Student: The target is AdhR, with this sequence: MTIDGVAKKFNVTKDTLRYWERIGLLPPIQRNDSGYRDYTEHDMNWVFYIQALRNAGMSIEALIEFVTLYRQGNQTAAARKTLLVDQRQTLLDQ

The starting minibinder is: SKEIQIDIYMAFGKILLDGELDEEDTDKLMELLKKAVKNGMSLEKFEEEAEEIVEEAREKRRRRRQ

In silico complex, binder last:
Amino acid sequence: MTIDGVAKKFNVTKDTLRYWERIGLLPPIQRNDSGYRDYTEHDMNWVFYIQALRNAGMSIEALIEFVTLYRQGNQTAAARKTLLVDQRQTLLDQ
Amino acid sequence: SKEIQIDIYMAFGKILLDGELDEEDTDKLMELLKKAVKNGMSLEKFEEEAEEIVEEAREKRRRRRQ
Repeated sequence: MTIDGVAKKFNVTKDTLRYWERIGLLPPIQRNDSGYRDYTEHDMNWVFYIQALRNAGMSIEALIEFVTLYRQGNQTAAARKTLLVDQRQTLLDQ
Repeated sequence: SKEIQIDIYMAFGKILLDGELDEEDTDKLMELLKKAVKNGMSLEKFEEEAEEIVEEAREKRRRRRQ
């Protein structure tokens, strides 16, 4: 799916999608033969989740921490869940 | 409700951080998340269905280690 299609589907700007890719919230998006971004279903699943958390009020800083922990794998999974417990409370307090 | 949705988003994230899902099973859990948001699923129902996905992922890993 093109970047314009994804932006319309998830009600975000193309600049937001490029920004999320640039700061590491999204994986690098593959390009088609014409050099345009081609979002897979896997890519759009991450756009969905990131946008859902943003709409709930999660900060960009907290999202970066979450994605960083996810990419590091299961080395300290129990300690890493503290981030999400704290974020739940923050979002409910808003 | 906002509280139920936030609980579901956090429960989903905790499962991801456990690191037990490959890409295929992660995408299965993503489809469950989309269903939960669209249909207004309770947290309990989300957790029940998510556990089935996690158990299938654990079973696949056990078979591979043999």

Tutor: Every structure and outcome here is computed, not measured, with each predicted complex scored at its interface.

Student: What does Y9H/L33P do to the binder?

Tutor: Predicted binding is far weaker. In helix 1, Y9 lies against target A52, L53 and A56, while L33 in helix 2 meets target F48 and Y49. The mutant cannot be placed reliably, so its contacts are unknown. Proline may disrupt the helix, and histidine may suit that nonpolar patch poorly. The starting design remains the template.

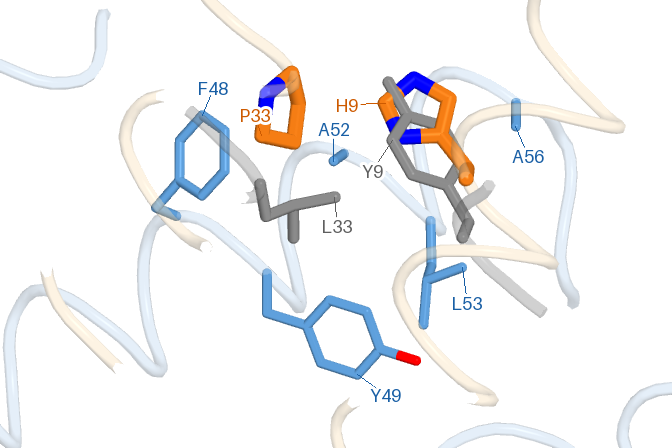
Y9H/L33P near target F48, Y49 and A52, with old side chains gray, new ones orange and target residues blue. Here and below, any dashes link polar atoms that lie close in one sampled model; the discussion ignores those that don't recur across predictions.

Student: How about M10W/E31D?

Tutor: It is far inferior by the score. W10 in helix 1 keeps methionine's contacts with target L84, Q87 and R88, adding L91 and a hydrogen bond to the L84 backbone. However, binder I6 loses target R88 and L92, suggesting that the ring displaces its neighbor. In helix 2, E31 sits near the like-charged target E41, whereas D31 just grazes target N45.

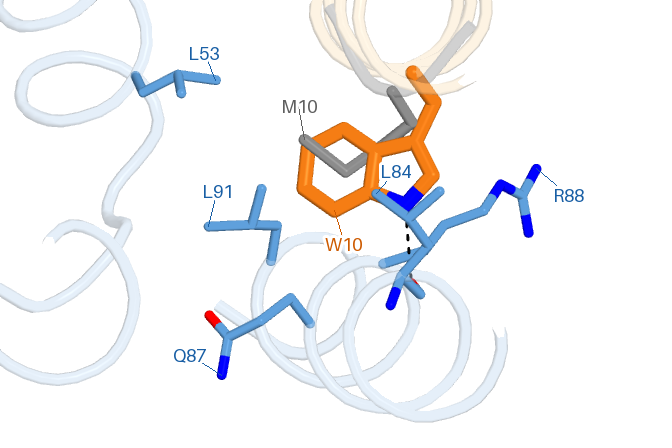
M10W beside target L84, Q87, R88 and L91.

Student: And G19Q/E23L?

Tutor: The score is essentially unchanged, so the template stays. Loop position 19 has no lasting target contact either way. In helix 2, leucine rests against target H42 as glutamate does, so that contact seems not to need a charge.

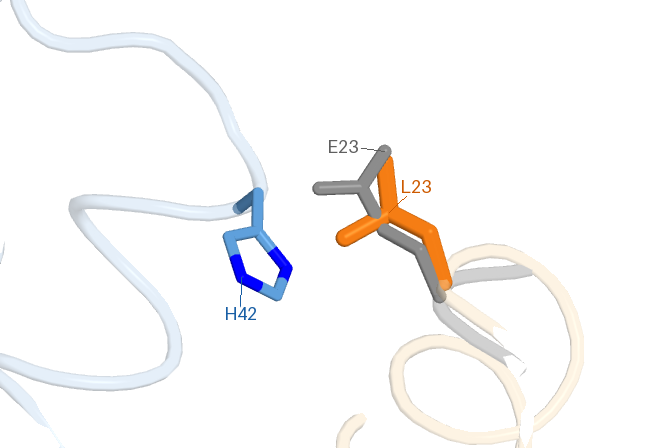
E23L next to target H42.

Student: What happens with D7N/L17S?

Tutor: This step is predicted to stabilize the complex and becomes the template. Both mutations are in helix 1. Position 7 trades a salt bridge with target R88 for a hydrogen bond. L17 touches target F66, L69, Y70, R80 and L84, while serine keeps only R80 but hydrogen-bonds to it. Binder D18 and E20 also settle against target K81 and N74, respectively. A smaller residue may let this region sit closer, though neither mutation is tested alone.

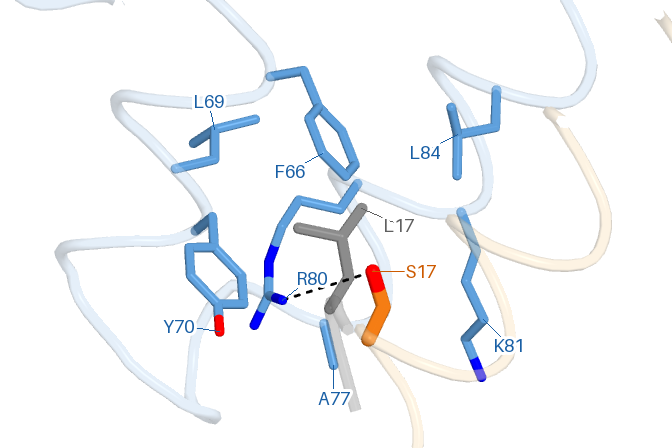
L17S among target F66, Y70, R80 and L84.

Student: What does K14D/D27Y do on that template?

Tutor: It makes predicted binding much weaker. D14 in helix 1 gains a salt bridge to target K81 but loses lysine's contact with target L84. In helix 2, D27 hydrogen-bonds to target H42 and N45, whereas tyrosine only brushes target E41 and N45. Losing those bonds may outweigh the new charge pair.

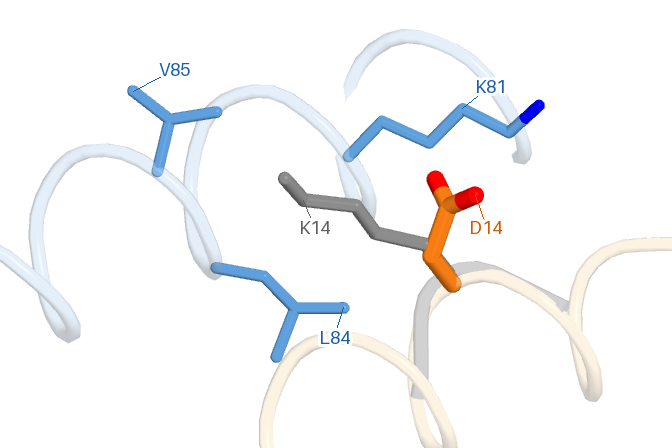
K14D with target K81 and L84.

Student: How does L16K/S17D fare?

Tutor: By the score, it is far inferior. L16 in helix 1 nestles against target W46 and Y70, and lysine keeps only Y70. D17 forms a salt bridge with target R80 in place of serine's hydrogen bond, but the close packing of binder D18 and E20 disappears. Charged residues may fit poorly beside this aromatic patch.

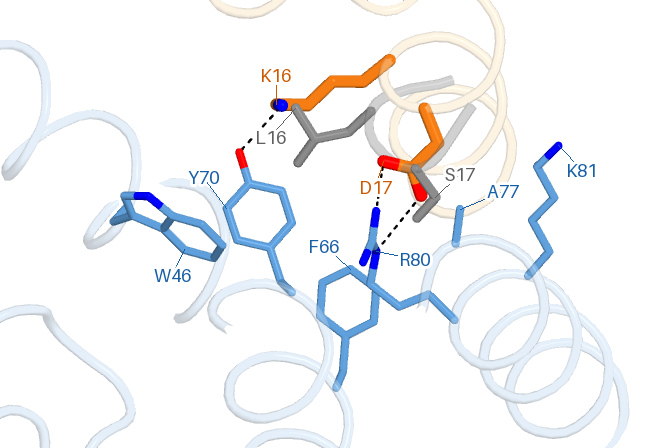
L16K/S17D near target W46, Y70 and R80.

Student: What about M10V/D27L?

Tutor: Predicted binding is weaker. Valine retains target L84 and R88 but falls short of Q87. Leucine cannot reproduce aspartate's hydrogen bonds to target H42 and N45, and binder E23 loses H42 too. Either mutation could be responsible.

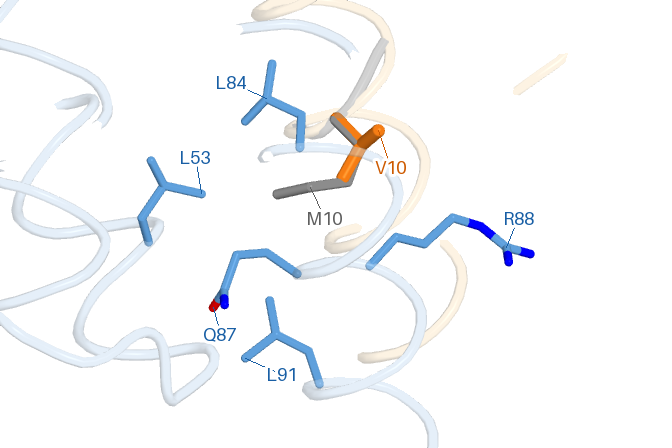
M10V beside target L84, Q87 and R88.

Student: And M10W/E31T?

Tutor: This pair is predicted to destabilize the complex greatly. T31 leaves the like-charged target E41 and finds no regular partner. Tryptophan reaches beyond methionine to target L53, M58 and L91, but binder I6 loses L91, and both E3 and I6 lose target L92. Again, bulk here seems to pry away the start of helix 1.

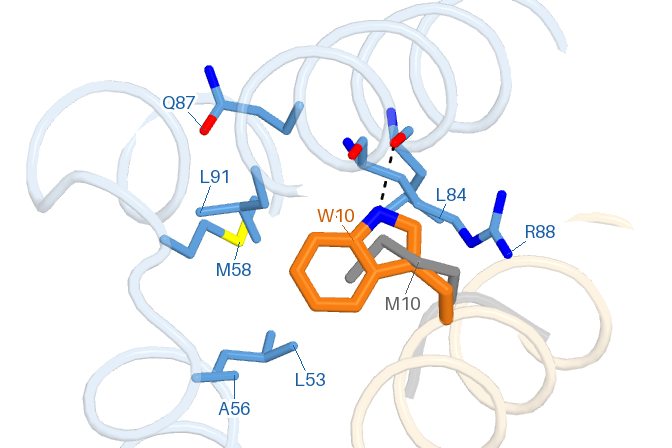
M10W among target L53, M58, L84 and L91.

Student: What comes of I6W/Y9V?

Tutor: Much weaker predicted binding. In helix 1, W6 keeps target R88 and L91 but exchanges L92 for A56. V9 still touches target Y49, A52 and L53, but loses A56 and the backbone hydrogen bond to Y49. Binder E3 and M10 shed contacts too, so the helix may be seated less well.

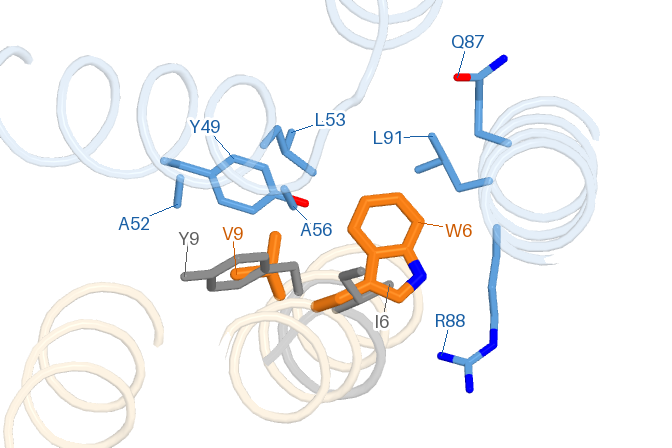
I6W/Y9V with target Y49, A56, R88 and L91.

Student: How does S17Y/E20K compare?

Tutor: It scores as far inferior. Y17 touches target R80 and L84 without serine's hydrogen bond, and binder D18 loses its salt bridge to target K81. In the loop, K20 meets target N74 as glutamate does. Crowding by tyrosine is plausible, but the charge reversal could also matter.

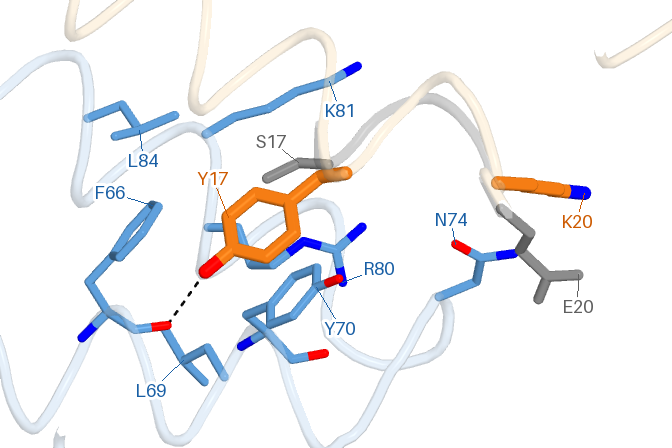
S17Y/E20K near target N74, R80, K81 and L84.

Student: What does G19E/M30F do?

Tutor: It is superior by the score, and both mutations join the template. F30 in helix 2 contacts target N45, W46 and Y49, just as methionine does, and a rigid ring may fill that aromatic site better. Binder S17 also gains target K81, while M10 loses target Q87. E19 has no persistent target contact, but an indirect contribution remains possible.

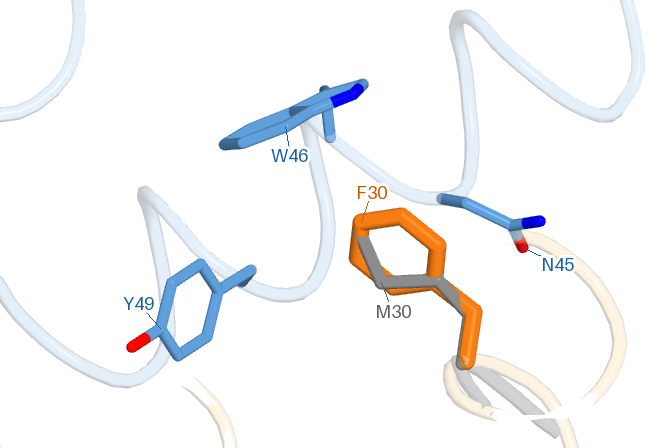
M30F against target N45, W46 and Y49.

Student: From there, what about I6S/L16Y?

Tutor: Predicted binding becomes far weaker. I6 lies against target R88, L91 and L92, whereas serine merely skims L91. Y16 preserves leucine's contacts with target W46 and Y70, so lost hydrophobic packing at position 6 is the likelier cause.

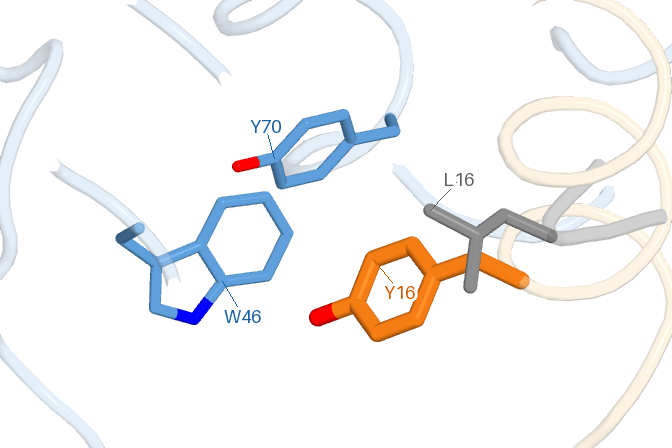
L16Y beside target W46 and Y70.

Student: And Y9L/E31T?

Tutor: It scores about level with the template, which is kept. Leucine loses target A56 but holds A52, L53 and the backbone hydrogen bond to Y49, so the ring appears dispensable. T31 removes the like-charge pairing with target E41, without evident benefit in this combination.

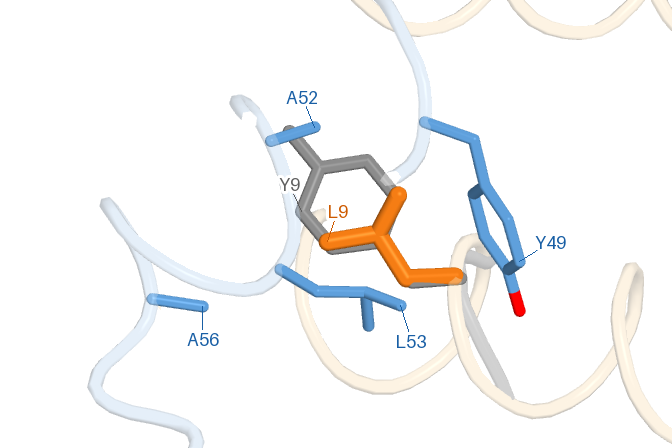
Y9L with target Y49, A52, L53 and A56.

Student: What is the effect of F12L/V37I?

Tutor: Predicted binding is about the same, and neither mutation is kept. Position 12 in helix 1 still meets target Y49, and position 37 in helix 2 still meets target F48. Binder L16 loses target W46 and Y70 but gains a backbone hydrogen bond to R80, perhaps an even trade.

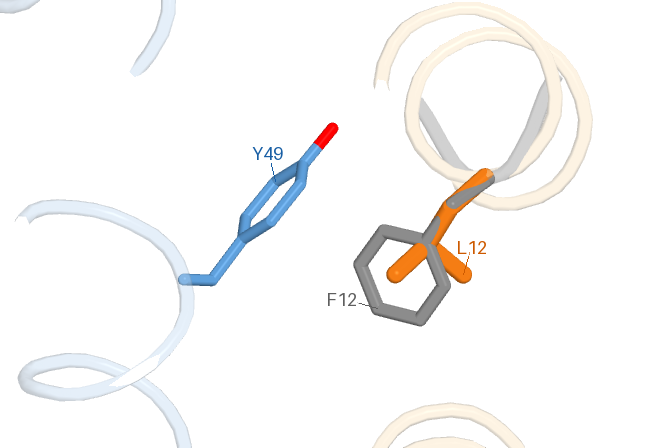
F12L next to target Y49.

Student: How about N7R/E20D?

Tutor: The score hardly moves, so the template stands. R7 replaces a hydrogen bond to target R88 with a nearby like charge, and the shorter D20 loses its hydrogen bond to target N74. Both look unfavorable, so the contacts do not explain this result.

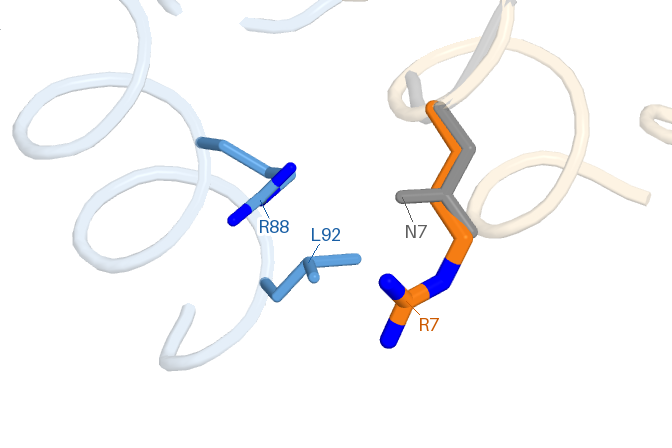
N7R near target R88 and L92.

Student: What happens with Y9I/T26I?

Tutor: This step is predicted to destabilize the complex. I9 keeps the backbone hydrogen bond to target Y49 and touches A52 and L53, but loses A56. Position 26 in helix 2 stays at the fringe, near target Y70. Since leucine also loses A56 without apparent cost, the trouble may be branching next to the backbone, which makes isoleucine and valine less suited to helices.

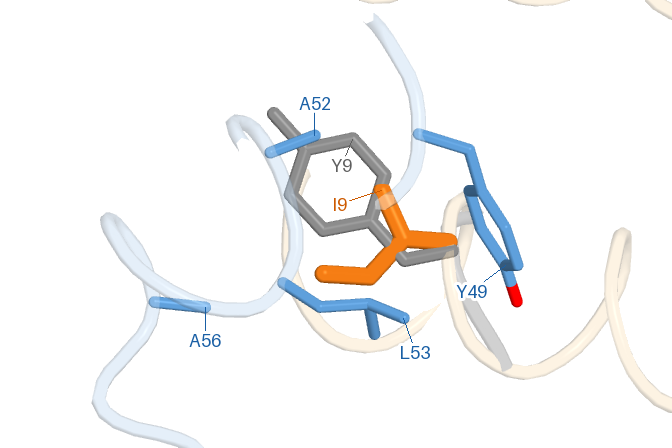
Y9I among target Y49, A52, L53 and A56.

Student: And G13F/K14H?

Tutor: It is far inferior by the score. G13 in helix 1 has only glancing contact with target Y49, F66 and L84, while phenylalanine presses against F66, R80 and L84. Position 14 shifts from target K81 to L84. The added ring may crowd a tight spot, though histidine could share the blame.

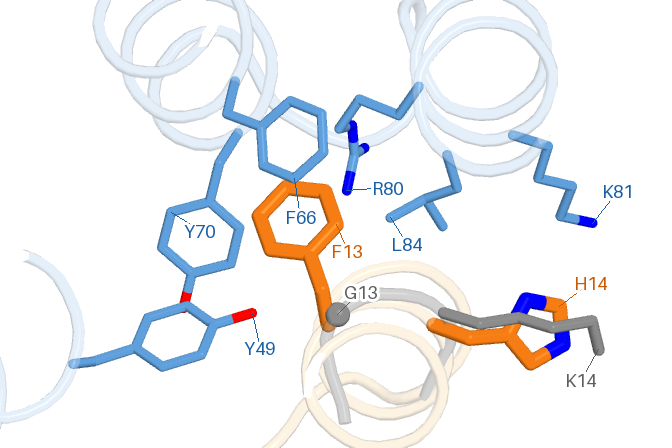
G13F/K14H near target F66, R80, K81 and L84.

Student: Which design is best overall?

Tutor: The one carrying D7N/L17S/G19E/M30F, with far stronger predicted binding than the start and a confidently modelled interface: SKEIQINIYMAFGKILSDEELDEEDTDKLFELLKKAVKNGMSLEKFEEEAEEIVEEAREKRRRRRQ

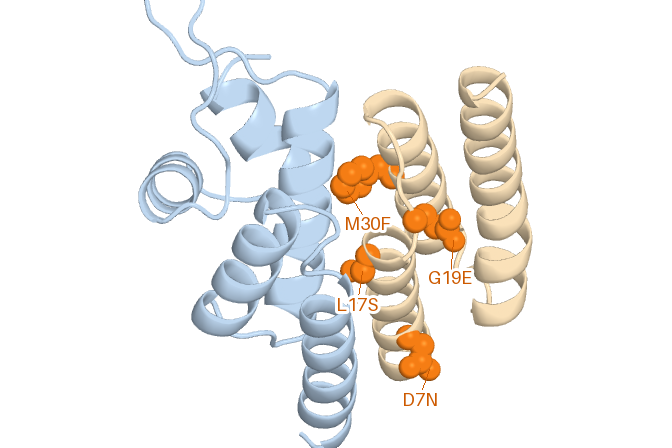
The final complex, with the target pale blue, the binder pale orange and the side chains that differ from the start as orange spheres.

Student: So what does AdhR want from a binder?

Tutor: The predictions favor a hydrophobic face of well-fitted side chains. Binder I6 and M10 cover the target stretch from L84 to L92, tyrosine or leucine at 9 meets target A52 and L53, and binder F12, L16, F30, L33 and V37 cover target W46, F48, Y49 and Y70. Around that face, they favor short polar residues: S17 at target R80, D18 at target K81, and D27 at target H42 and N45.

Because the mutations come in pairs, the warnings are inferences. The predictions argue against large rings at 10, 13 and 17, serine or tryptophan at 6, valine or isoleucine at 9, charges at 16 and 17, proline within helix 2, and giving up the hydrogen bonds of D27. They tend to favor side chains that leave their neighbors' contacts intact over those that simply touch more of the target.